Target, an HPt domain-containing protein from Planctomycetota (possibly a single domain of it): MEFNINPNHQQQPTNRLVSTYSGDPEIHDLVVEFVREMPHRVRLANEAFMRGDRLRLQFWAHQMHGGAGGYGFLEISKKAAILEKTISTNQPLENIFQALLVVTNLCERASAN

Starting binder, a nanobody (VHH): QVQLVESGGGSVQAGGSLRLSCAASGVTFPPYIMGWFRQAPGKQREFVAAINEGGDIAYYADSVKGRFTITRDNAKNTMYLQMDSLKPEDTAVYYCNARVQHSEYRSGTYWGQGTQVTVSS

This is the structural model for those sequences.
């Protein structure tokens, strides 16, 4: 798992992860809606972690792994797969949280444009 | 505009105590998760502790359980880490982390600048 060892002291709005479908008029509205839901999805994942709800967090990771690529977010799908695996192989809590940080950071930066 | 400012770091002898603070500004309501991470030179950043919005659920890394206590004061938007029975292996830069939900600001994860903790033998 890769972390930014020297994280930005504050998240910068201009560090966007743009969908590979940003220029596709046929699905752009679907990408916009997917991105709009992202803050809520991130909150649900973090709350599942804080409750110790491993099954819900694993399901969340599974859905992001399987779905994010279809909205043009392959990096999110890749990191969600890592999170899913850290949960399914019962890795230590800190490894799970670190994987969750990576995927949720990407989710927070997602952009349709 | 969300800003996290850490304080309370310093040098202490093994067995001593320090209390770190992290003040959040630019939020309209308390961050829904706050936490501490640390990074020693040449090592990966590691989780230390996290606390929920209500302050009633906290998680700790195994290496700090029983020695560290995370708390928060939502009236001040400030989180604390009480570090007791400190060991040289606790030496690291400690980073505050907060997760914020807001429809007008970018929701996201915010980090402080880090505060150095040094524990001497």
């Amino acid at each position: 798992m890769e972390f930014n060892i020297n994280p930005n002291h504050q998240q910068q709005p201009t560090n966007r992860l743009v969908s590979t479908y940003s220029g596709d008029p046929e699905i752009h509205d679907l990408v916009v809606e997917f991105v709009r839901e992202m803050p809520h999805r991130v909150r649900l994942a973090n709350e599942a972690f804080m409750r110790g709800d491993r099954l819900r967090l694993q399901f969340w990771a599974h859905q992001m792994h399987g779905g994010a690529g279809g909205y043009g977010f392959l990096e999110i799908s890749k990191k969600a797969a890592i999170l899913e695996k850290t949960i399914s192989t019962n890795q230590p809590l800190e490894n799970i949280f670190q994987a969750l940080l990576v995927v949720t950071n990407l989710c927070e930066r997602a952009s349709a444009n | 505009q969300v800003q996290l400012v850490e304080s309370g770091g310093g040098s202490v002898q093994a067995g001593g105590s320090l209390r770190l603070s992290c003040a959040a500004s630019g939020v309209t309501f308390p961050p829904y998760i706050m936490g501490w991470f640390r990074q020693a030179p040449g090592k990966q950043r590691e989780f230390v502790a996290a606390i929920n919005e209500g302050g009633d659920i906290a998680y700790y890394a195994d290496s700090v359980k029983g020695r560290f206590t995370i708390t928060r004061d939502n009236a001040k938007n400030t989180m604390y880490l009480q570090m007791d029975s400190l060991k040289p292996e606790d030496t690291a830069v400690y980073y505050c982390n907060a997760r914020v939900q807001h429809s007008e600001y970018r929701s996201g994860t915010y980090w402080g600048q880090g505060t150095q903790v040094t524990v001497s033998s």

Residues are numbered sequentially along each chain, not by an antibody scheme. Every structure and outcome here is predicted by computation, and none is measured.

The site is mostly helical. One stretch of the target presents P39, V42, R43, N46, F49 and M50, another presents L93, E94, F97, Q98, L101, T104 and E108, and a loop near the N-terminus borders them. The starting nanobody meets this surface with all three CDRs and with framework residues, including F37 and F47 against target F97.

## Variant 1: G108R

G108R leaves predicted affinity about level with the starting design, the initial running best. The CDR3 glycine only grazes target E108, and so does the arginine, forming no salt bridge despite the opposite charges. The pose shifts and binder Y95 reaches target P7, but G108 stays.

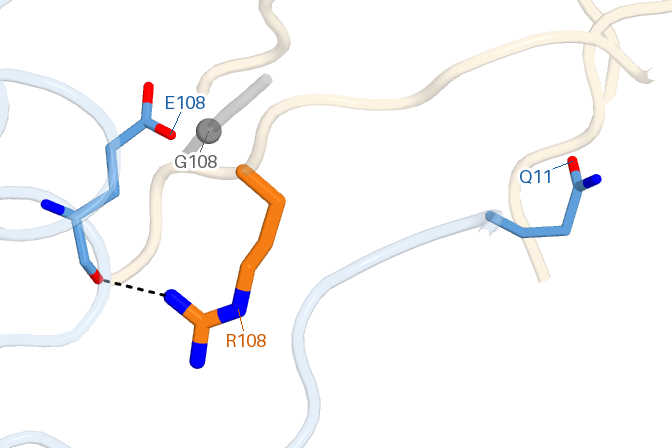
G108R near target Q11 and E108, with the old side chain gray, the new one orange and target residues blue. The close-ups each come from a single predicted structure, whose polar contacts are dashed; the text counts only contacts that most of the models share.

## Variant 2: Y59F

Y59F scores about even with the running best. In CDR2, the tyrosine rests against target F49, M50 and L93 and hydrogen-bonds to the backbone of F49, M50 and G52. Phenylalanine keeps only the F49 and L93 contacts, in a shifted pose. The hydroxyl's bonds appear dispensable, though Y59 is retained.

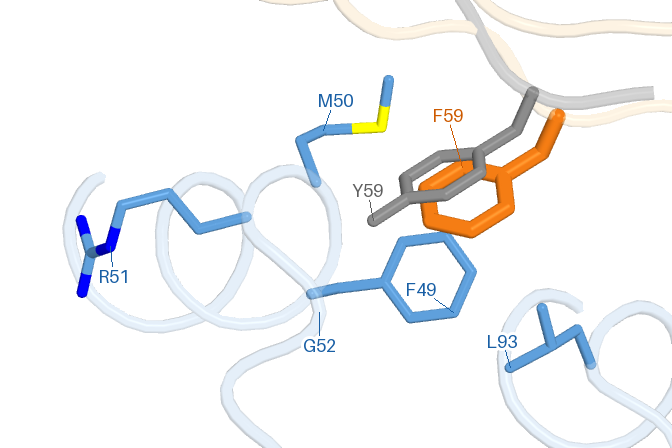
Y59F with target F49, M50, R51, G52 and L93.

## Variant 3: I33L

With I33L, the prediction is essentially a tie. The CDR1 isoleucine lies against target N46 and M50, and leucine keeps both while reaching F97. Either aliphatic shape seems to suit this largely nonpolar spot, and the running best is unchanged.

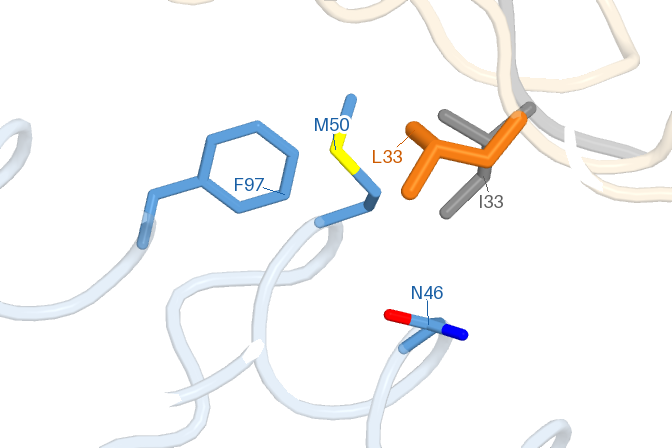
I33L with target N46, M50 and F97.

## Variant 4: S107Y

S107Y scores below the running best. The CDR3 serine sits against target P39, whereas the tyrosine variant cannot be placed reliably on the target. The ring may be too large for the space, but an uncertain pose cannot confirm that. The substitution is dropped.

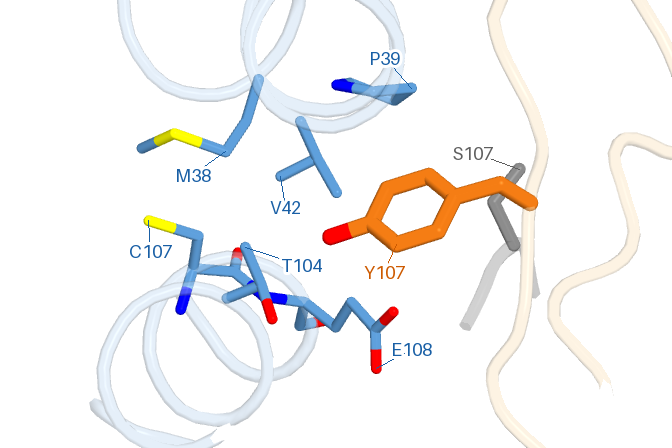
S107Y with target M38, P39, V42, T104, C107 and E108.

## Variant 5: E53L

E53L makes no real difference to the score. The CDR2 glutamate just brushes target R43, and leucine finds no lasting partner. Removing a charge so loosely engaged appears to cost little, and E53 remains.

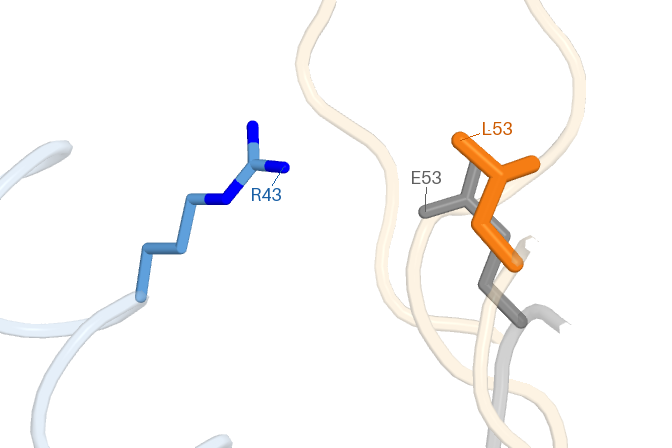
E53L with target R43.

## Variant 6: R99V

For R99V, predicted affinity is lower. The CDR3 arginine hydrogen-bonds to target N46 and T104 and lies along N46 and F97. With valine, no dependable pose emerges. A short nonpolar side chain probably cannot span this gap or satisfy its polar groups, so R99 is kept.

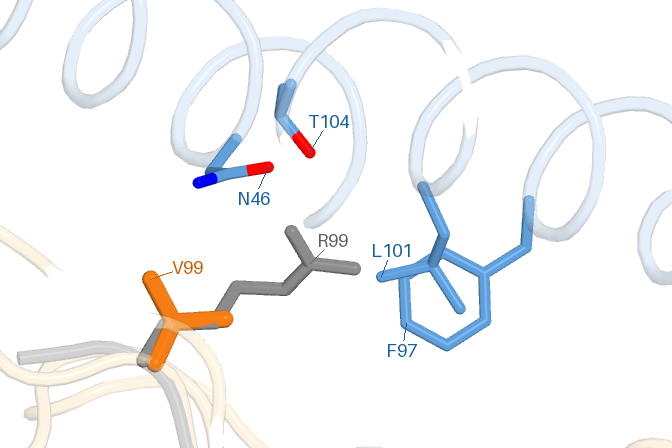
R99V with target N46, F97, L101 and T104.

## Variant 7: I33R

I33R comes out behind in the prediction and is set aside. Isoleucine's contacts with target N46 and M50 give way to an uncertain pose. Since leucine is tolerated here, the likely difficulty is fitting a long, charged side chain beside target M50 and F97.

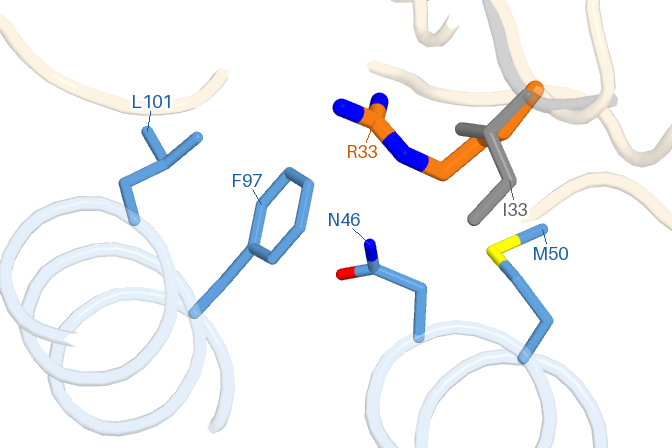
I33R, laid onto the earlier design's pose, with target N46, M50, F97 and L101.

## Variant 8: S107V

S107V is superior by the score and becomes the running best. Serine touches only target P39, while valine also reaches V42 and E108. The pose shifts, and binder Q101 gains a hydrogen bond to target R43. A compact, branched hydrophobe plausibly fills a shallow hollow that serine underfills and tyrosine would crowd.

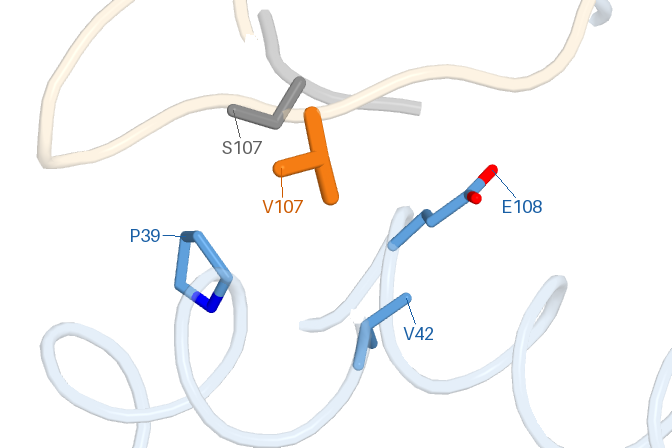
S107V with target P39, V42 and E108.

## Variant 9: Y110P

Y110P is inferior by the score and is not carried forward. In the current pose, neither tyrosine nor proline holds a consistent target contact at this CDR3 position, so direct contacts do not explain the result. Proline may distort the loop's base. Elsewhere, binder A50 loses target M50 and binder R99 gains target L101.

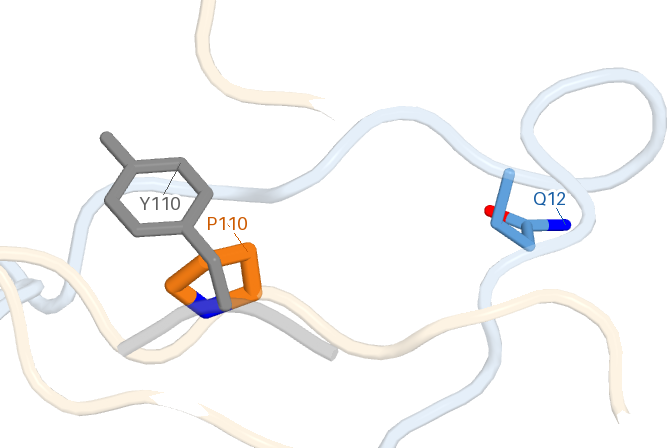
Y110P with target Q12.

## Variant 10: Q101S

Q101S scores on a par with the running best. Serine preserves the CDR3 glutamine's hydrogen bond to target R43, suggesting that either polar side chain can serve. Binder V107 gains contact with that arginine, while binder E53 loses the salt bridge it makes to it in the running best. Q101 stays.

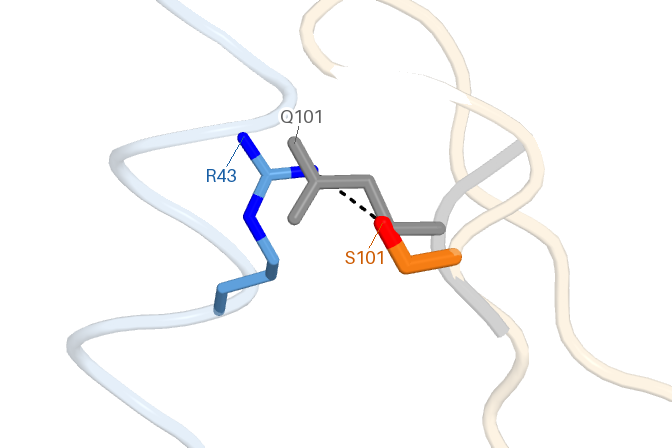
Q101S with target R43.

## Variant 11: T109N

T109N gives far lower predicted affinity and is discarded. The CDR3 threonine hydrogen-bonds to target E108, and the asparagine variant has no trustworthy pose. Asparagine can also donate hydrogen bonds, so polarity alone seems insufficient. Threonine's hydroxyl placement or its branched shape may be what holds this segment in position.

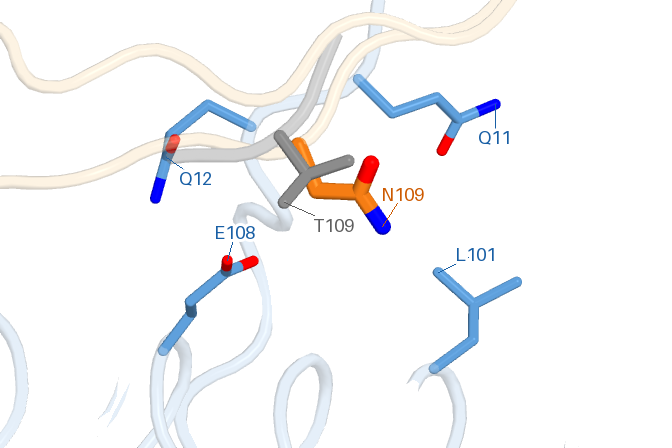
T109N with target Q11, Q12, L101 and E108.

## Variant 12: Y59V

Y59V comes out far ahead in the prediction and joins S107V in the running best. Tyrosine's backbone hydrogen bonds are already absent in this background, and valine touches the same target residues, F49, M50 and L93. Binder I57 gains target M50, while binder Y32 loses its hydrogen bond to target N46.

These contacts hardly account for so large a change. Given the earlier tie with phenylalanine, one inference is that removing the ring lets CDR2 settle more comfortably on this hydrophobic patch.

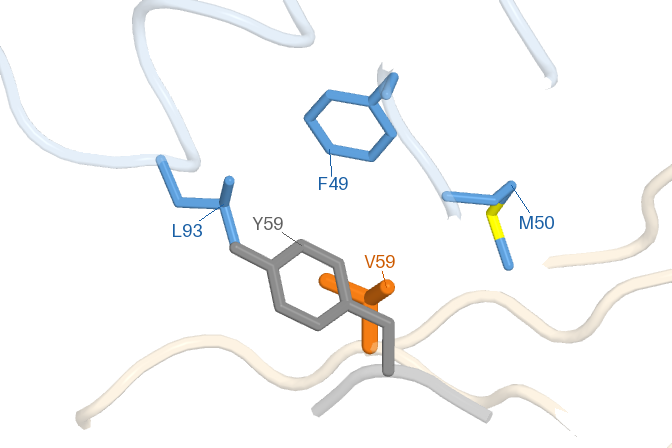
Y59V with target F49, M50 and L93.

## Variant 13: R99K

With R99K, predicted affinity is higher, and the substitution is carried forward. By this stage the arginine only skims target N46, L101, T104 and E108. Lysine lies properly against N46 and F97, although binder Y32 loses contact with target N46. Lysine keeps the reach and charge that valine lacks, and its slimmer tip may fit the current pose better.

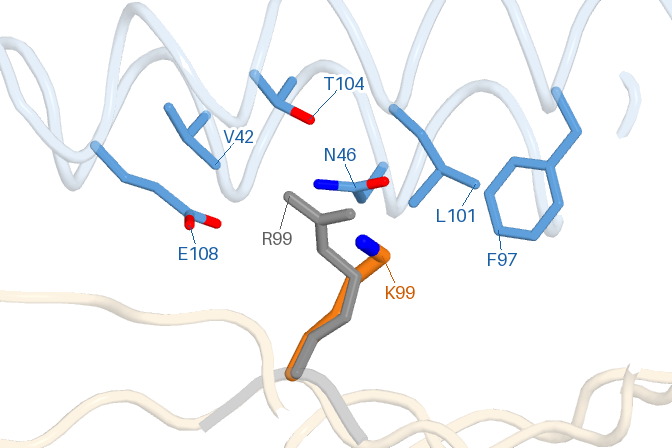
R99K with target V42, N46, F97, L101, T104 and E108.

## Variant 14: V107K

V107K scores below the running best, so valine stays. Lysine gives up valine's contacts with target P39 and V42 and merely grazes E108, and binder Q101 loses its hydrogen bond to target R43. A nearby opposite charge apparently cannot compensate for the lost nonpolar fit.

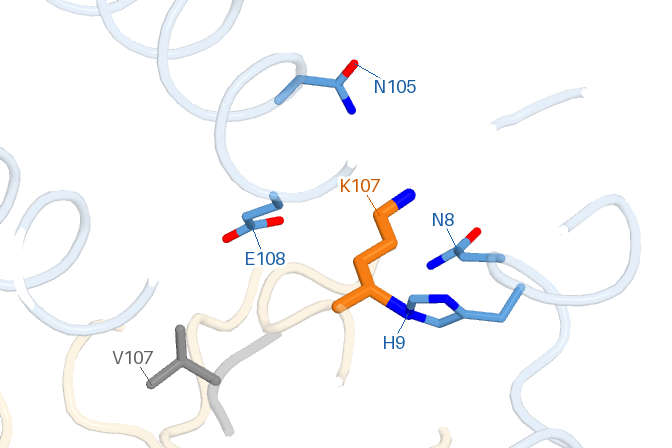
V107K, with the old binder laid onto the new pose, and target N8, H9, N105 and E108.

## Variant 15: Y32W

Y32W falls far behind in the prediction and is rejected. The CDR1 tyrosine rests on target R43, and tryptophan extends to V42 as well. Binder V107 loses its own contact with target V42, suggesting that the larger ring displaces it. A new salt bridge between binder K99 and target E108 does not rescue the variant.

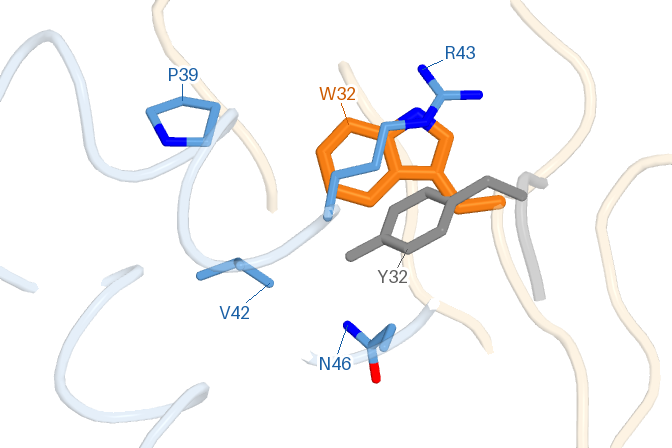
Y32W with target P39, V42, R43 and N46.

## Variant 16: V107S

The reversion V107S is inferior by the score, and V107 is retained. Serine keeps target P39 but loses V42 and E108. Binder Y105 also leaves target R36, and binder D62 comes near the like-charged target E94. Valine's advantage therefore persists alongside V59 and K99.

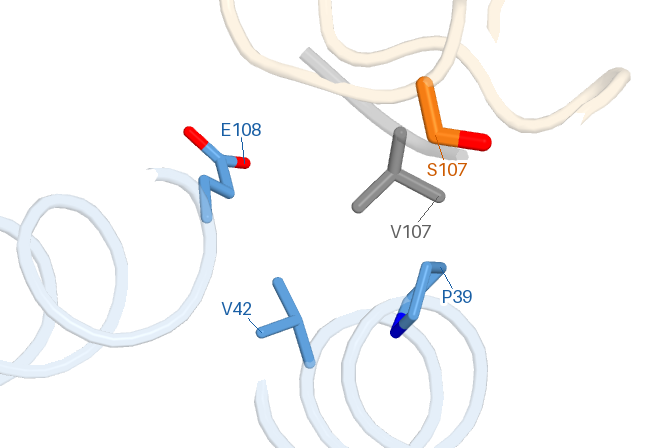
V107S with target P39, V42 and E108.

## Variant 17: Y110F

Y110F leaves the score about where it was. Tyrosine is at the fringe of target Q11, while phenylalanine leans on Q12. The hydroxyl seems unimportant, and the contrast with proline points to a role in supporting the loop. Y110 remains.

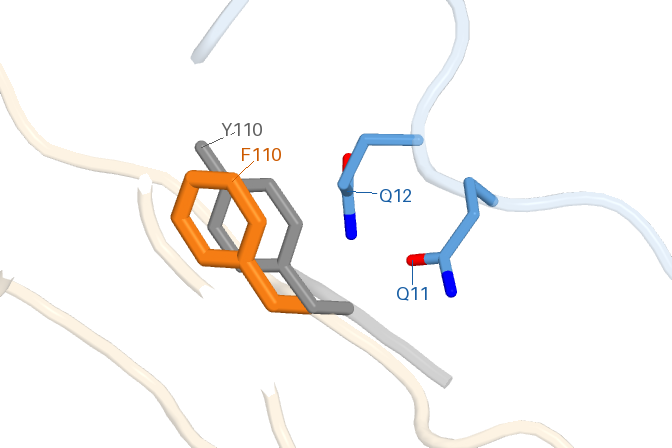
Y110F with target Q11 and Q12.

## Variant 18: R106K

R106K ties with the running best, which stands. Both basic side chains make only glancing contact with target P39, so this CDR3 position appears peripheral.

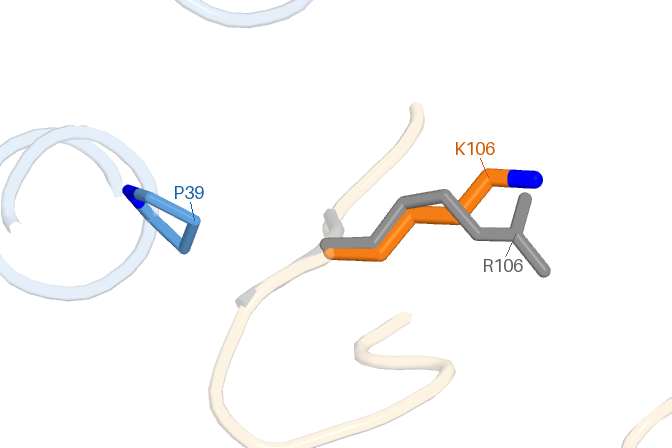
R106K with target P39.

## The best design

The best design carries Y59V+R99K+S107V. It scores far above the start, and its interface is predicted with confidence.

Final sequence: QVQLVESGGGSVQAGGSLRLSCAASGVTFPPYIMGWFRQAPGKQREFVAAINEGGDIAVYADSVKGRFTITRDNAKNTMYLQMDSLKPEDTAVYYCNAKVQHSEYRVGTYWGQGTQVTVSS

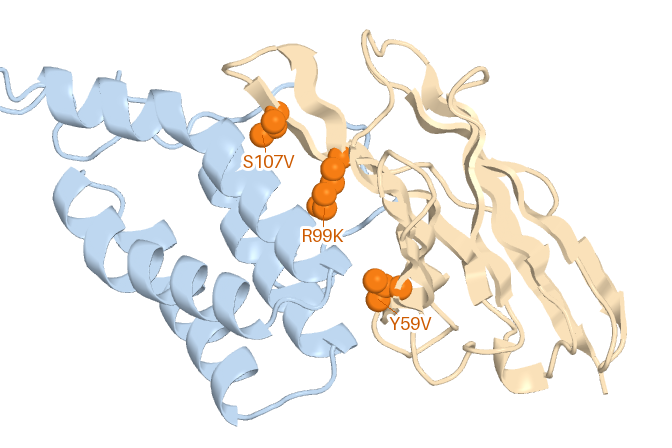
The final complex, with the target pale blue, the binder pale orange and the side chains that differ from the start as orange spheres.

## What this target wants from a binder

The predictions favor compact hydrophobes at two places: binder V59 on target F49, M50 and L93, and binder V107 on target P39, V42 and E108. Valine scores well above tyrosine at 59, and outperforms serine, tyrosine and lysine at 107. Between these patches, binder position 33 suits isoleucine or leucine against target N46 and M50, and position 99 suits a long basic side chain, with lysine preferred, against target N46 and F97.

The modelled interface also relies on binder T109 hydrogen-bonding to target E108. Target R43 is met by binder Y32, E53 and Q101, with serine an acceptable alternative at 101. Binder F37 and F47 cover target F97, and binder R45 makes a backbone hydrogen bond to target Q98, though these framework positions are untested.

The predictions disfavor larger rings at binder positions 32 and 107, positive charge at 33 or 107, valine at 99, asparagine at 109 and proline at 110. The substitutions tried at 53, 106 and 108 change little. Overall, side chains sized to their patch fare best, and an extra contact or salt bridge does not by itself raise predicted affinity.